# Nanobody swaps against a clostridial DUF3343 protein

An arginine projects from a helix of the target, a DUF3343 domain-containing protein from Clostridia, into a site that also includes aliphatic side chains, glutamates and a neighbouring strand. All structures and changes in binding described here came from computation, and none was measured.

Target sequence: MNRLIIKVGSVTFALKARDILSARNIRSFVRKTPNPSKGEGCGYSLVVPNATESVIGVLRLSGIEILETQWEK

Starting nanobody: QVQLVETGGGLVQPGGSLKLSCAASGSISSFGLLGWYRQAPGKQRELVATMDSRGSTVSEDSVKGRFTISRDNAKNTVYLQMNSLKPEDTAVYYCNAERIDGPIVQYWGQGTQVTVSS

Residues were numbered sequentially along each chain, without an antibody scheme. That arginine, target Arg60, formed a salt bridge with Glu98 of the nanobody. CDR1, CDR2 and framework Leu47 met the target helix, while CDR3 also reached the strand from Leu67 to Gln70. Each trial applied one or two swaps to the parent sequence, meaning the best design up to that point.

## Trial 1: I100Y and P103D

I100Y and P103D both fell in CDR3. Ile100 had rested against target Glu53 and Ile56, with a backbone hydrogen bond to Thr69, and Pro103 had lain on target Glu68. The variant ranked far worse and could not be placed reliably. A bulky ring or an acid beside target Glu68 may have been responsible.

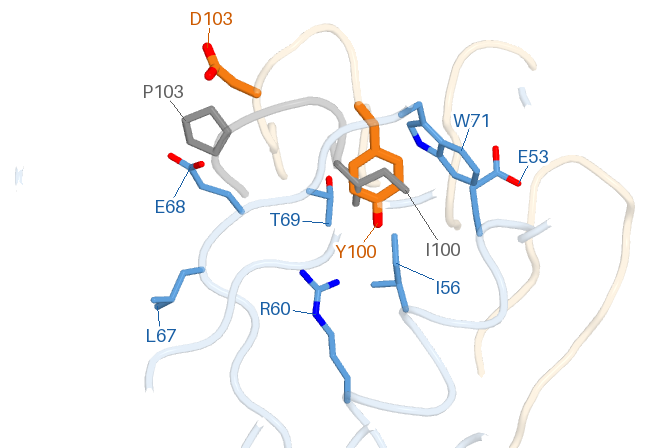
I100Y and P103D near target Glu53, Ile56, Glu68 and Thr69, with old side chains gray, new ones orange and target residues blue. Each close-up shows one of several predicted models, with close polar atoms joined by dashes; the text follows the consensus of the predictions, so the two can differ.

## Trial 2: I100L and D101R

I100L moved the branch point of the side chain facing target Glu53 and Ile56, while D101R reversed a CDR3 charge that only grazed target Thr69, Gln70 and Trp71. The ranking was essentially unchanged, and neither swap was kept. Leu100 reproduced the isoleucine's contacts and Arg101 stayed peripheral, which probably explained the tolerance.

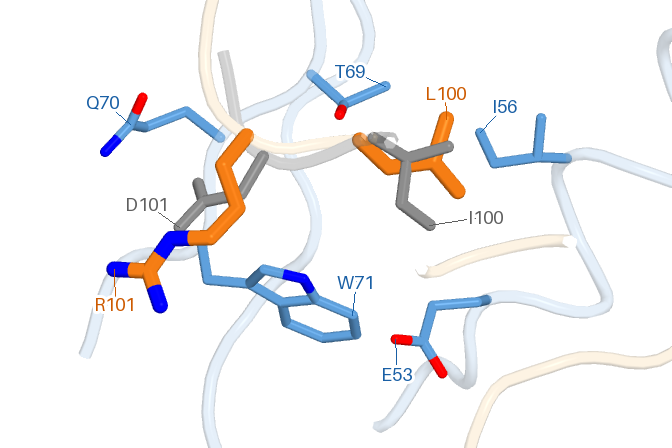
I100L and D101R beside target Glu53, Ile56, Thr69, Gln70 and Trp71.

## Trial 3: L33R and I104V

L33R replaced a CDR1 leucine lying against target Glu53 and Ile56, and I104V shortened a CDR3 residue touching target Ile66 and Leu67. This pair ranked far worse, with no dependable pose. A long, charged side chain may have suited target Ile56 poorly, although the trial did not separate the swaps.

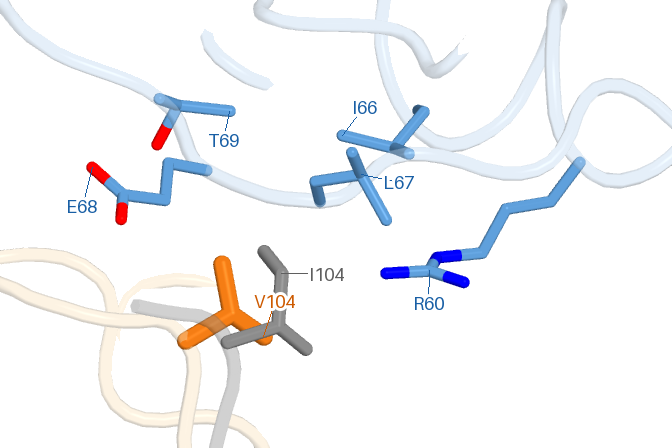
I104V near target Ile66, Leu67 and Glu68, with the variant superimposed on the earlier design's pose.

## Trial 4: V58Y

In CDR2, V58Y enlarged a valine that sat against the target's own Val58 and Leu61. The design ranked far worse, and its position became uncertain. The close aliphatic contact with the helix probably left too little room for tyrosine.

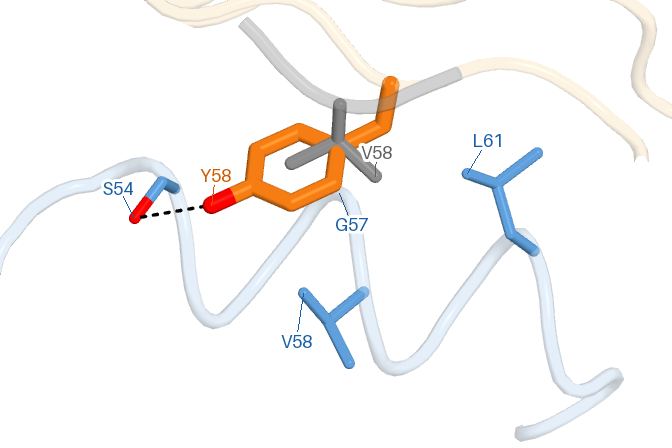
V58Y opposite target Ser54, Gly57, Val58 and Leu61.

## Trial 5: E98Q and I100L

E98Q neutralized the CDR3 partner of target Arg60, and I100L again altered the contact with target Glu53 and Ile56. Together they ranked far worse, yielding no trustworthy complex. Because leucine had been tolerated in trial 2, loss of the salt bridge was the likelier cause.

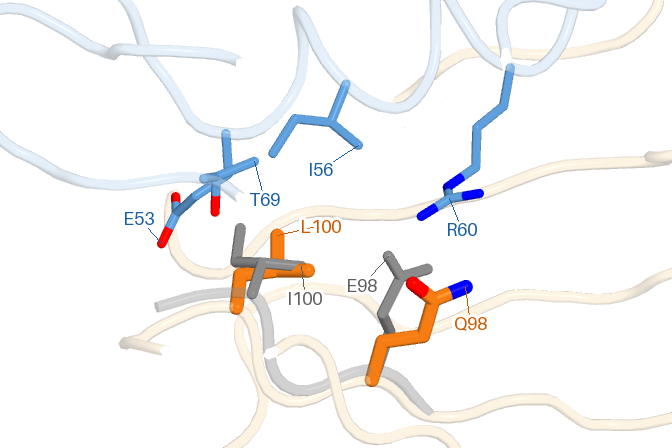
E98Q and I100L overlaid on the earlier design's pose, near target Glu53, Ile56, Arg60 and Thr69.

## Trial 6: G32T and S53Y

G32T and S53Y added bulk around target Glu53, which CDR1 Gly32 had brushed and CDR2 Ser53 had hydrogen-bonded. The result ranked far worse. No pose was convincing, but crowding of the glutamate or loss of the serine's bond could have accounted for the drop.

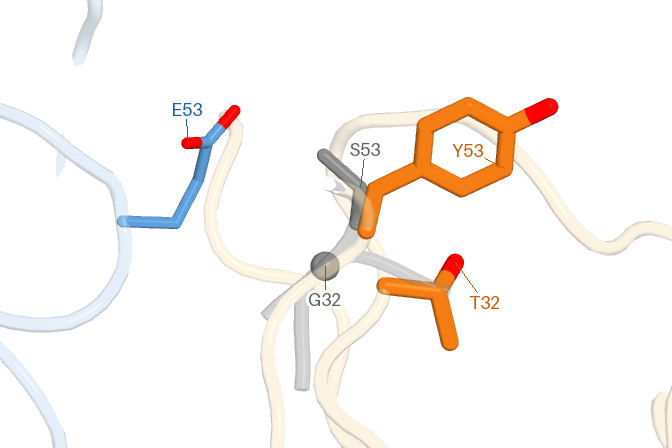
G32T and S53Y around target Glu53.

## Trial 7: T50I and D52H

T50I and D52H changed CDR2. Thr50 had scarcely reached target Gly57, whereas Asp52 had contacted target Glu53, despite their like charges, and hydrogen-bonded to the backbone of target Ser54. The variant ranked worse and lacked a reliable placement. Any relief of repulsion was perhaps outweighed by added bulk or a disturbed hydrogen bond.

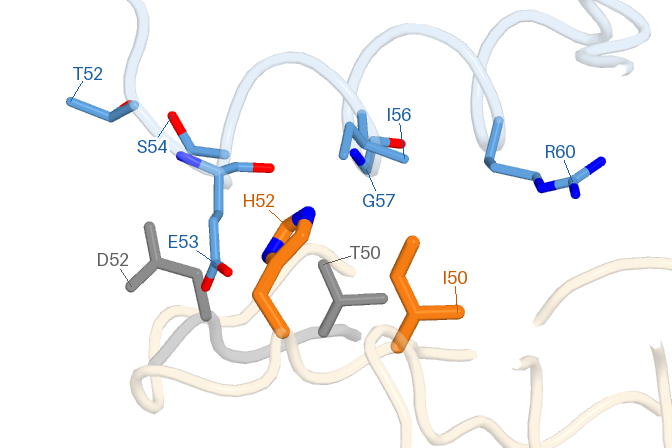
T50I and D52H near target Glu53, Ser54 and Gly57.

## Trial 8: I100H

I100H put an imidazole where isoleucine had met target Glu53, Ile56 and Thr69. It ranked about level with the parent sequence and was not retained. His100 still leaned on target Glu53 and Ile56 but lacked the backbone bond to Thr69, suggesting some latitude as long as the packing survived.

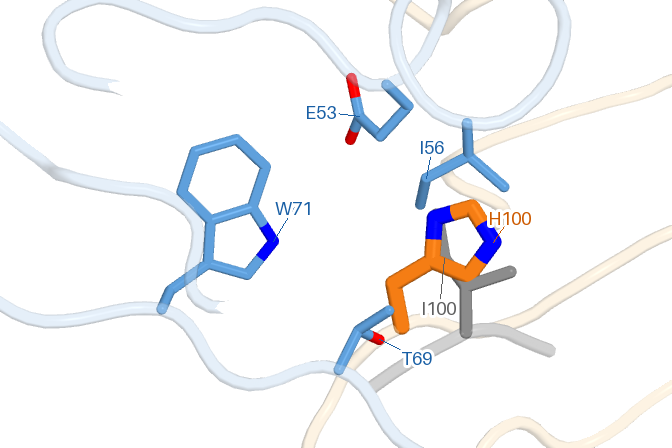
I100H among target Glu53, Ile56, Thr69 and Trp71.

## Trial 9: L33N and G102D

L33N made the CDR1 contact with target Glu53 and Ile56 polar, and G102D replaced a CDR3 glycine whose backbone paired with that of target Thr69. The combination ranked far worse, leaving the binding mode unresolved. Weaker nonpolar packing or repulsion from target Glu68 was a plausible cause.

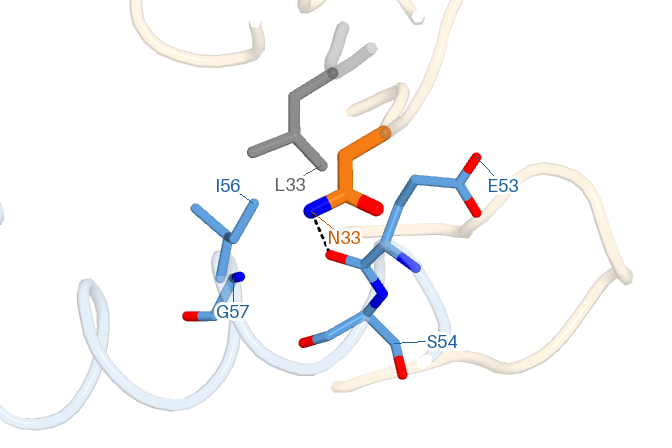
L33N facing target Glu53, Ser54, Ile56 and Gly57.

## Trial 10: I100M and G102L

I100M and G102L altered both CDR3 residues whose backbones bonded to target Thr69, the first of which also touched the helix. This design ranked far worse and gave no credible pose. Flexible methionine may have fitted the helix less well, or leucine may have been ill suited to the polar side chains of the strand.

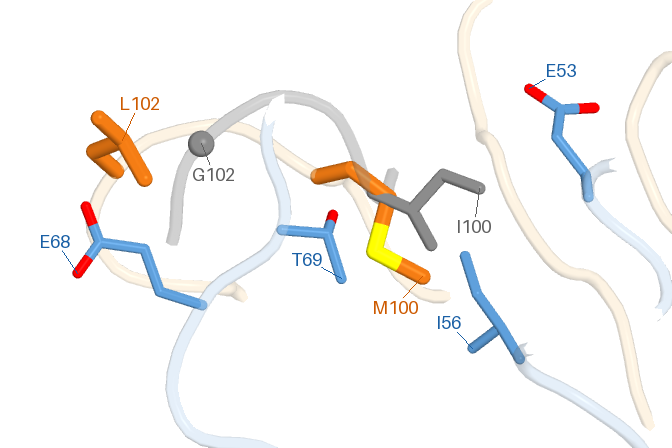
I100M and G102L near target Glu53, Ile56, Glu68 and Thr69.

## Trial 11: S56N and I100L

S56N changed a CDR2 serine that skimmed target Ser54, and I100L revisited the residue on target Glu53 and Ile56. The pair ranked better and became the parent sequence. Asn56 lay only loosely against target Thr52 and Ser54, while Leu100 kept target Glu53 and the Thr69 bond but no longer pressed on Ile56. These contacts did not explain the gain.

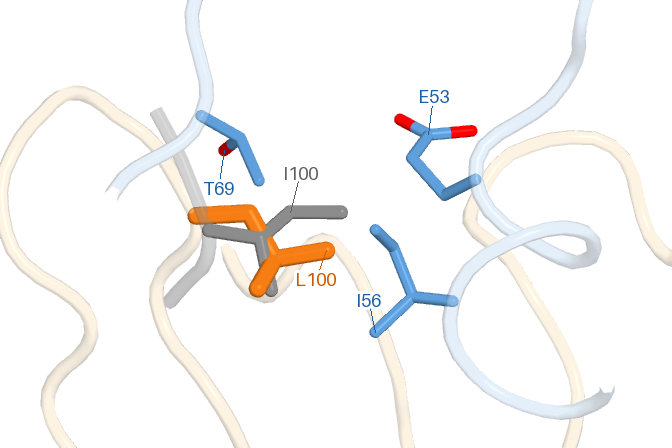
I100L beside target Glu53, Ile56 and Thr69.

## Trial 12: I104V

I104V, this time alone, trimmed the CDR3 side chain on target Ile66 and Leu67. The swap ranked better and was carried forward. Val104 kept both contacts, reached target Glu68 and formed a main-chain hydrogen bond with Leu67, so the smaller residue probably let the loop settle against the strand. Elsewhere, binder Leu47 picked up contact with target Arg60, and a backbone bond to target Thr69 shifted from Leu100 to Asp101. In hindsight, L33R was the likelier problem in trial 3.

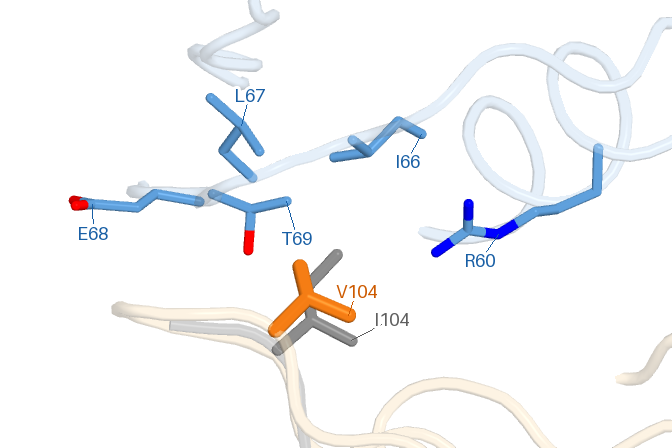
I104V with target Arg60, Ile66, Leu67, Glu68 and Thr69.

## Trial 13: G102R

G102R gave a long, basic side chain to the glycine paired with target Thr69. Ranking better, this variant became the parent sequence. Arg102 lay along target Glu68 and Gln70 and hydrogen-bonded to the latter, while the backbones of Leu100 and Asp101 gained bonds to target Thr69. These additions apparently outweighed the loss of Pro103's contact with target Glu68 and of a bond from Asp52 to target Thr52.

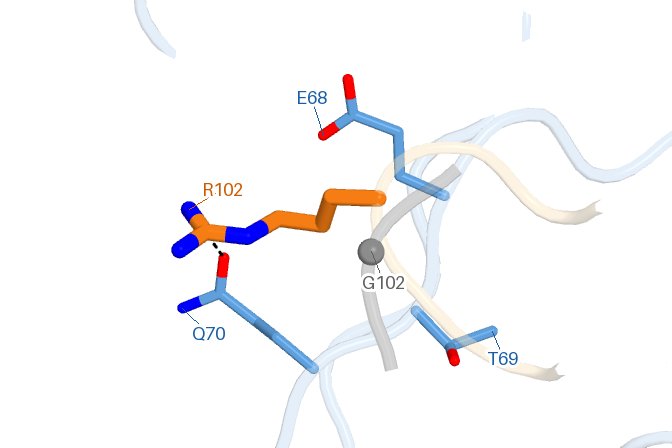
G102R alongside target Glu68, Thr69 and Gln70.

## Trial 14: D52E

D52E lengthened the CDR2 acid that sat beside target Glu53 and bonded to the backbone of target Ser54. It ranked far worse, and no pose could be assigned with confidence. Since the charge was unchanged, the extra methylene probably misplaced the carboxylate for that bond or pushed it toward the target glutamate.

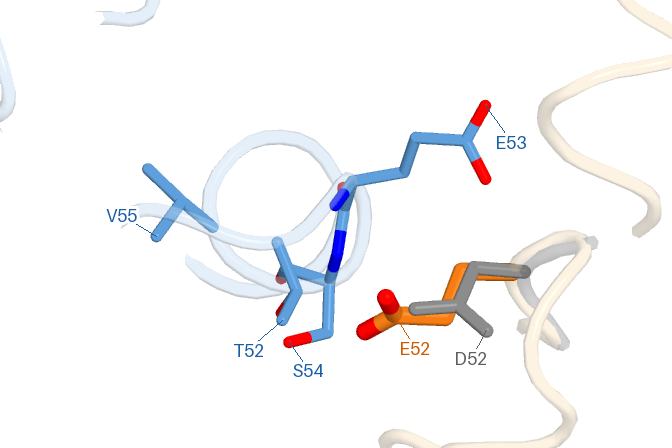
D52E near target Thr52, Glu53 and Ser54, with the variant superimposed on the earlier design's pose.

## Trial 15: L33P and D101G

L33P replaced the CDR1 leucine on target Ile56, and D101G removed the side chain of a residue that held target Thr69 through its backbone. The design ranked better, and both swaps were kept. Pro33 and Gly101 preserved those contacts, although Leu100 lost its backbone bond to target Thr69. The contacts offered no clear reason for the gain; a stiffer CDR1 or an easier CDR3 turn may have contributed.

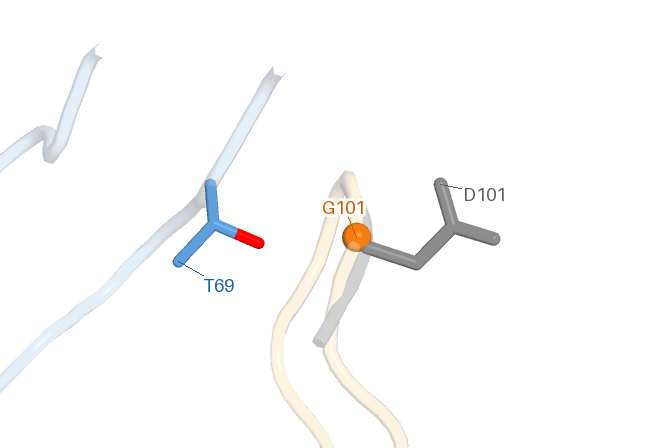
D101G next to target Thr69.

## Trial 16: R102G

R102G removed the arginine, which by then had a salt bridge to target Glu68 as well as its bond to Gln70. The reversion ranked far worse. Gly102 took over the main-chain pairing with target Thr69 from Gly101, Pro103 returned to target Glu68, and Leu100 left target Ile56. The arginine thus seemed both to supply polar contacts and to set the loop's alignment.

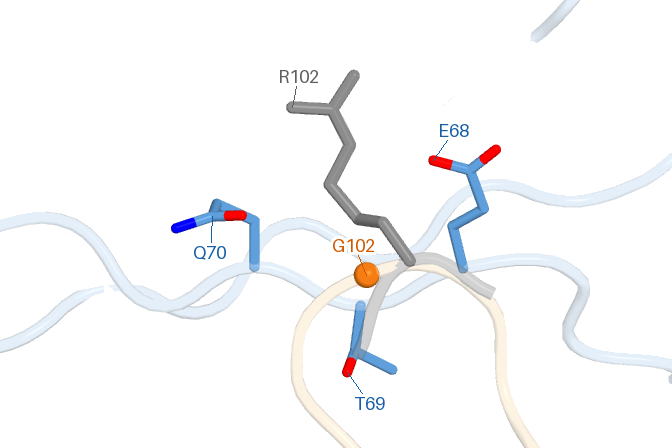
R102G opposite target Glu68, Thr69 and Gln70.

## Trial 17: L100S and V104K

L100S and V104K put polar residues in place of Leu100, which touched target Glu53, Ile56 and Thr69, and Val104, which lay along target Leu67 to Thr69. The variant ranked far worse and had no well-defined pose. Loss of nonpolar packing at either position was a likely reason.

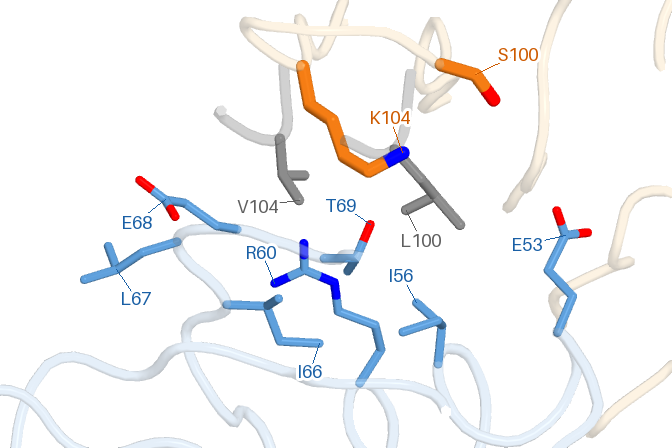
L100S and V104K overlaid on the earlier design's pose, near target Glu53, Ile56, Arg60 and Leu67.

## Trial 18: L100F and V104I

L100F and V104I enlarged the same two residues, facing target Ile56 and Leu67 respectively. This pair ranked far worse, without a reliable model of the complex. Isoleucine may have undone the gain of trial 12, and phenylalanine may have crowded the helix, but neither effect was isolated here.

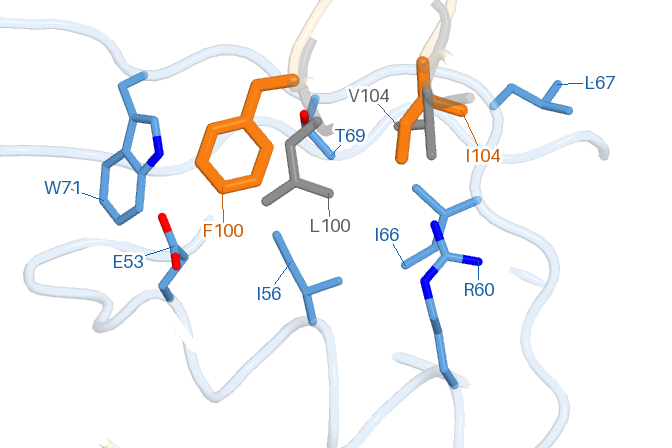
L100F and V104I among target Glu53, Ile56, Ile66, Leu67 and Thr69.

## Trial 19: S53M

S53M replaced the CDR2 serine that hydrogen-bonded to target Glu53 through both its hydroxyl and its backbone. The design ranked far worse. Met53 made no persistent contact with the target, suggesting that a short hydrogen-bond donor mattered here.

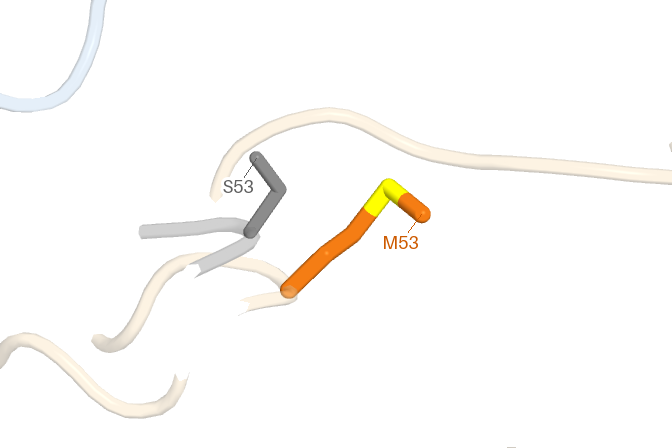
S53M with the old binder superimposed on the new pose and no target residue near enough to draw.

## The resulting design and the target's preferences

The best design came from trial 15 and carried L33P, S56N, I100L, D101G, G102R and I104V. It ranked far better than the starting nanobody, and its interface was predicted with confidence.

Final nanobody: QVQLVETGGGLVQPGGSLKLSCAASGSISSFGPLGWYRQAPGKQRELVATMDSRGNTVSEDSVKGRFTISRDNAKNTVYLQMNSLKPEDTAVYYCNAERLGRPVVQYWGQGTQVTVSS

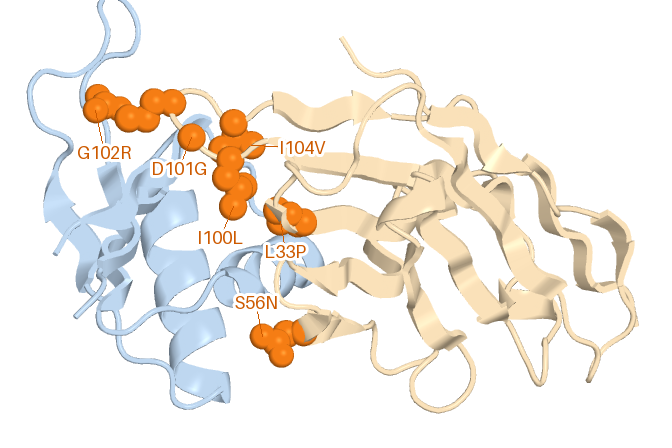
The whole final complex, with the target pale blue, the binder pale orange and side chains that differ from the start as orange spheres.

Along the helix, the predictions favored compact binder residues: Asp52 for the backbone of target Ser54, Ser53 for target Glu53, and Val58, together with Leu47, against target Leu61. Target Ile56 was covered by proline or leucine at binder position 33 and a medium-sized residue, such as leucine, at 100. An acid at binder position 98 appeared important for target Arg60.

Along the strand, the predictions favored main-chain pairing from Gly101 to target Thr69 and from a small, nonpolar Val104 to target Leu67, with Arg102 reaching target Glu68 and Gln70.

Single swaps argued most directly against enlarging binder residues 52, 53 or 58 and against removing Arg102. Paired swaps argued, less decisively, against polar residues at 33, a neutral residue at 98, serine or large aromatics at 100, acids at 102 or 103, and lysine at 104.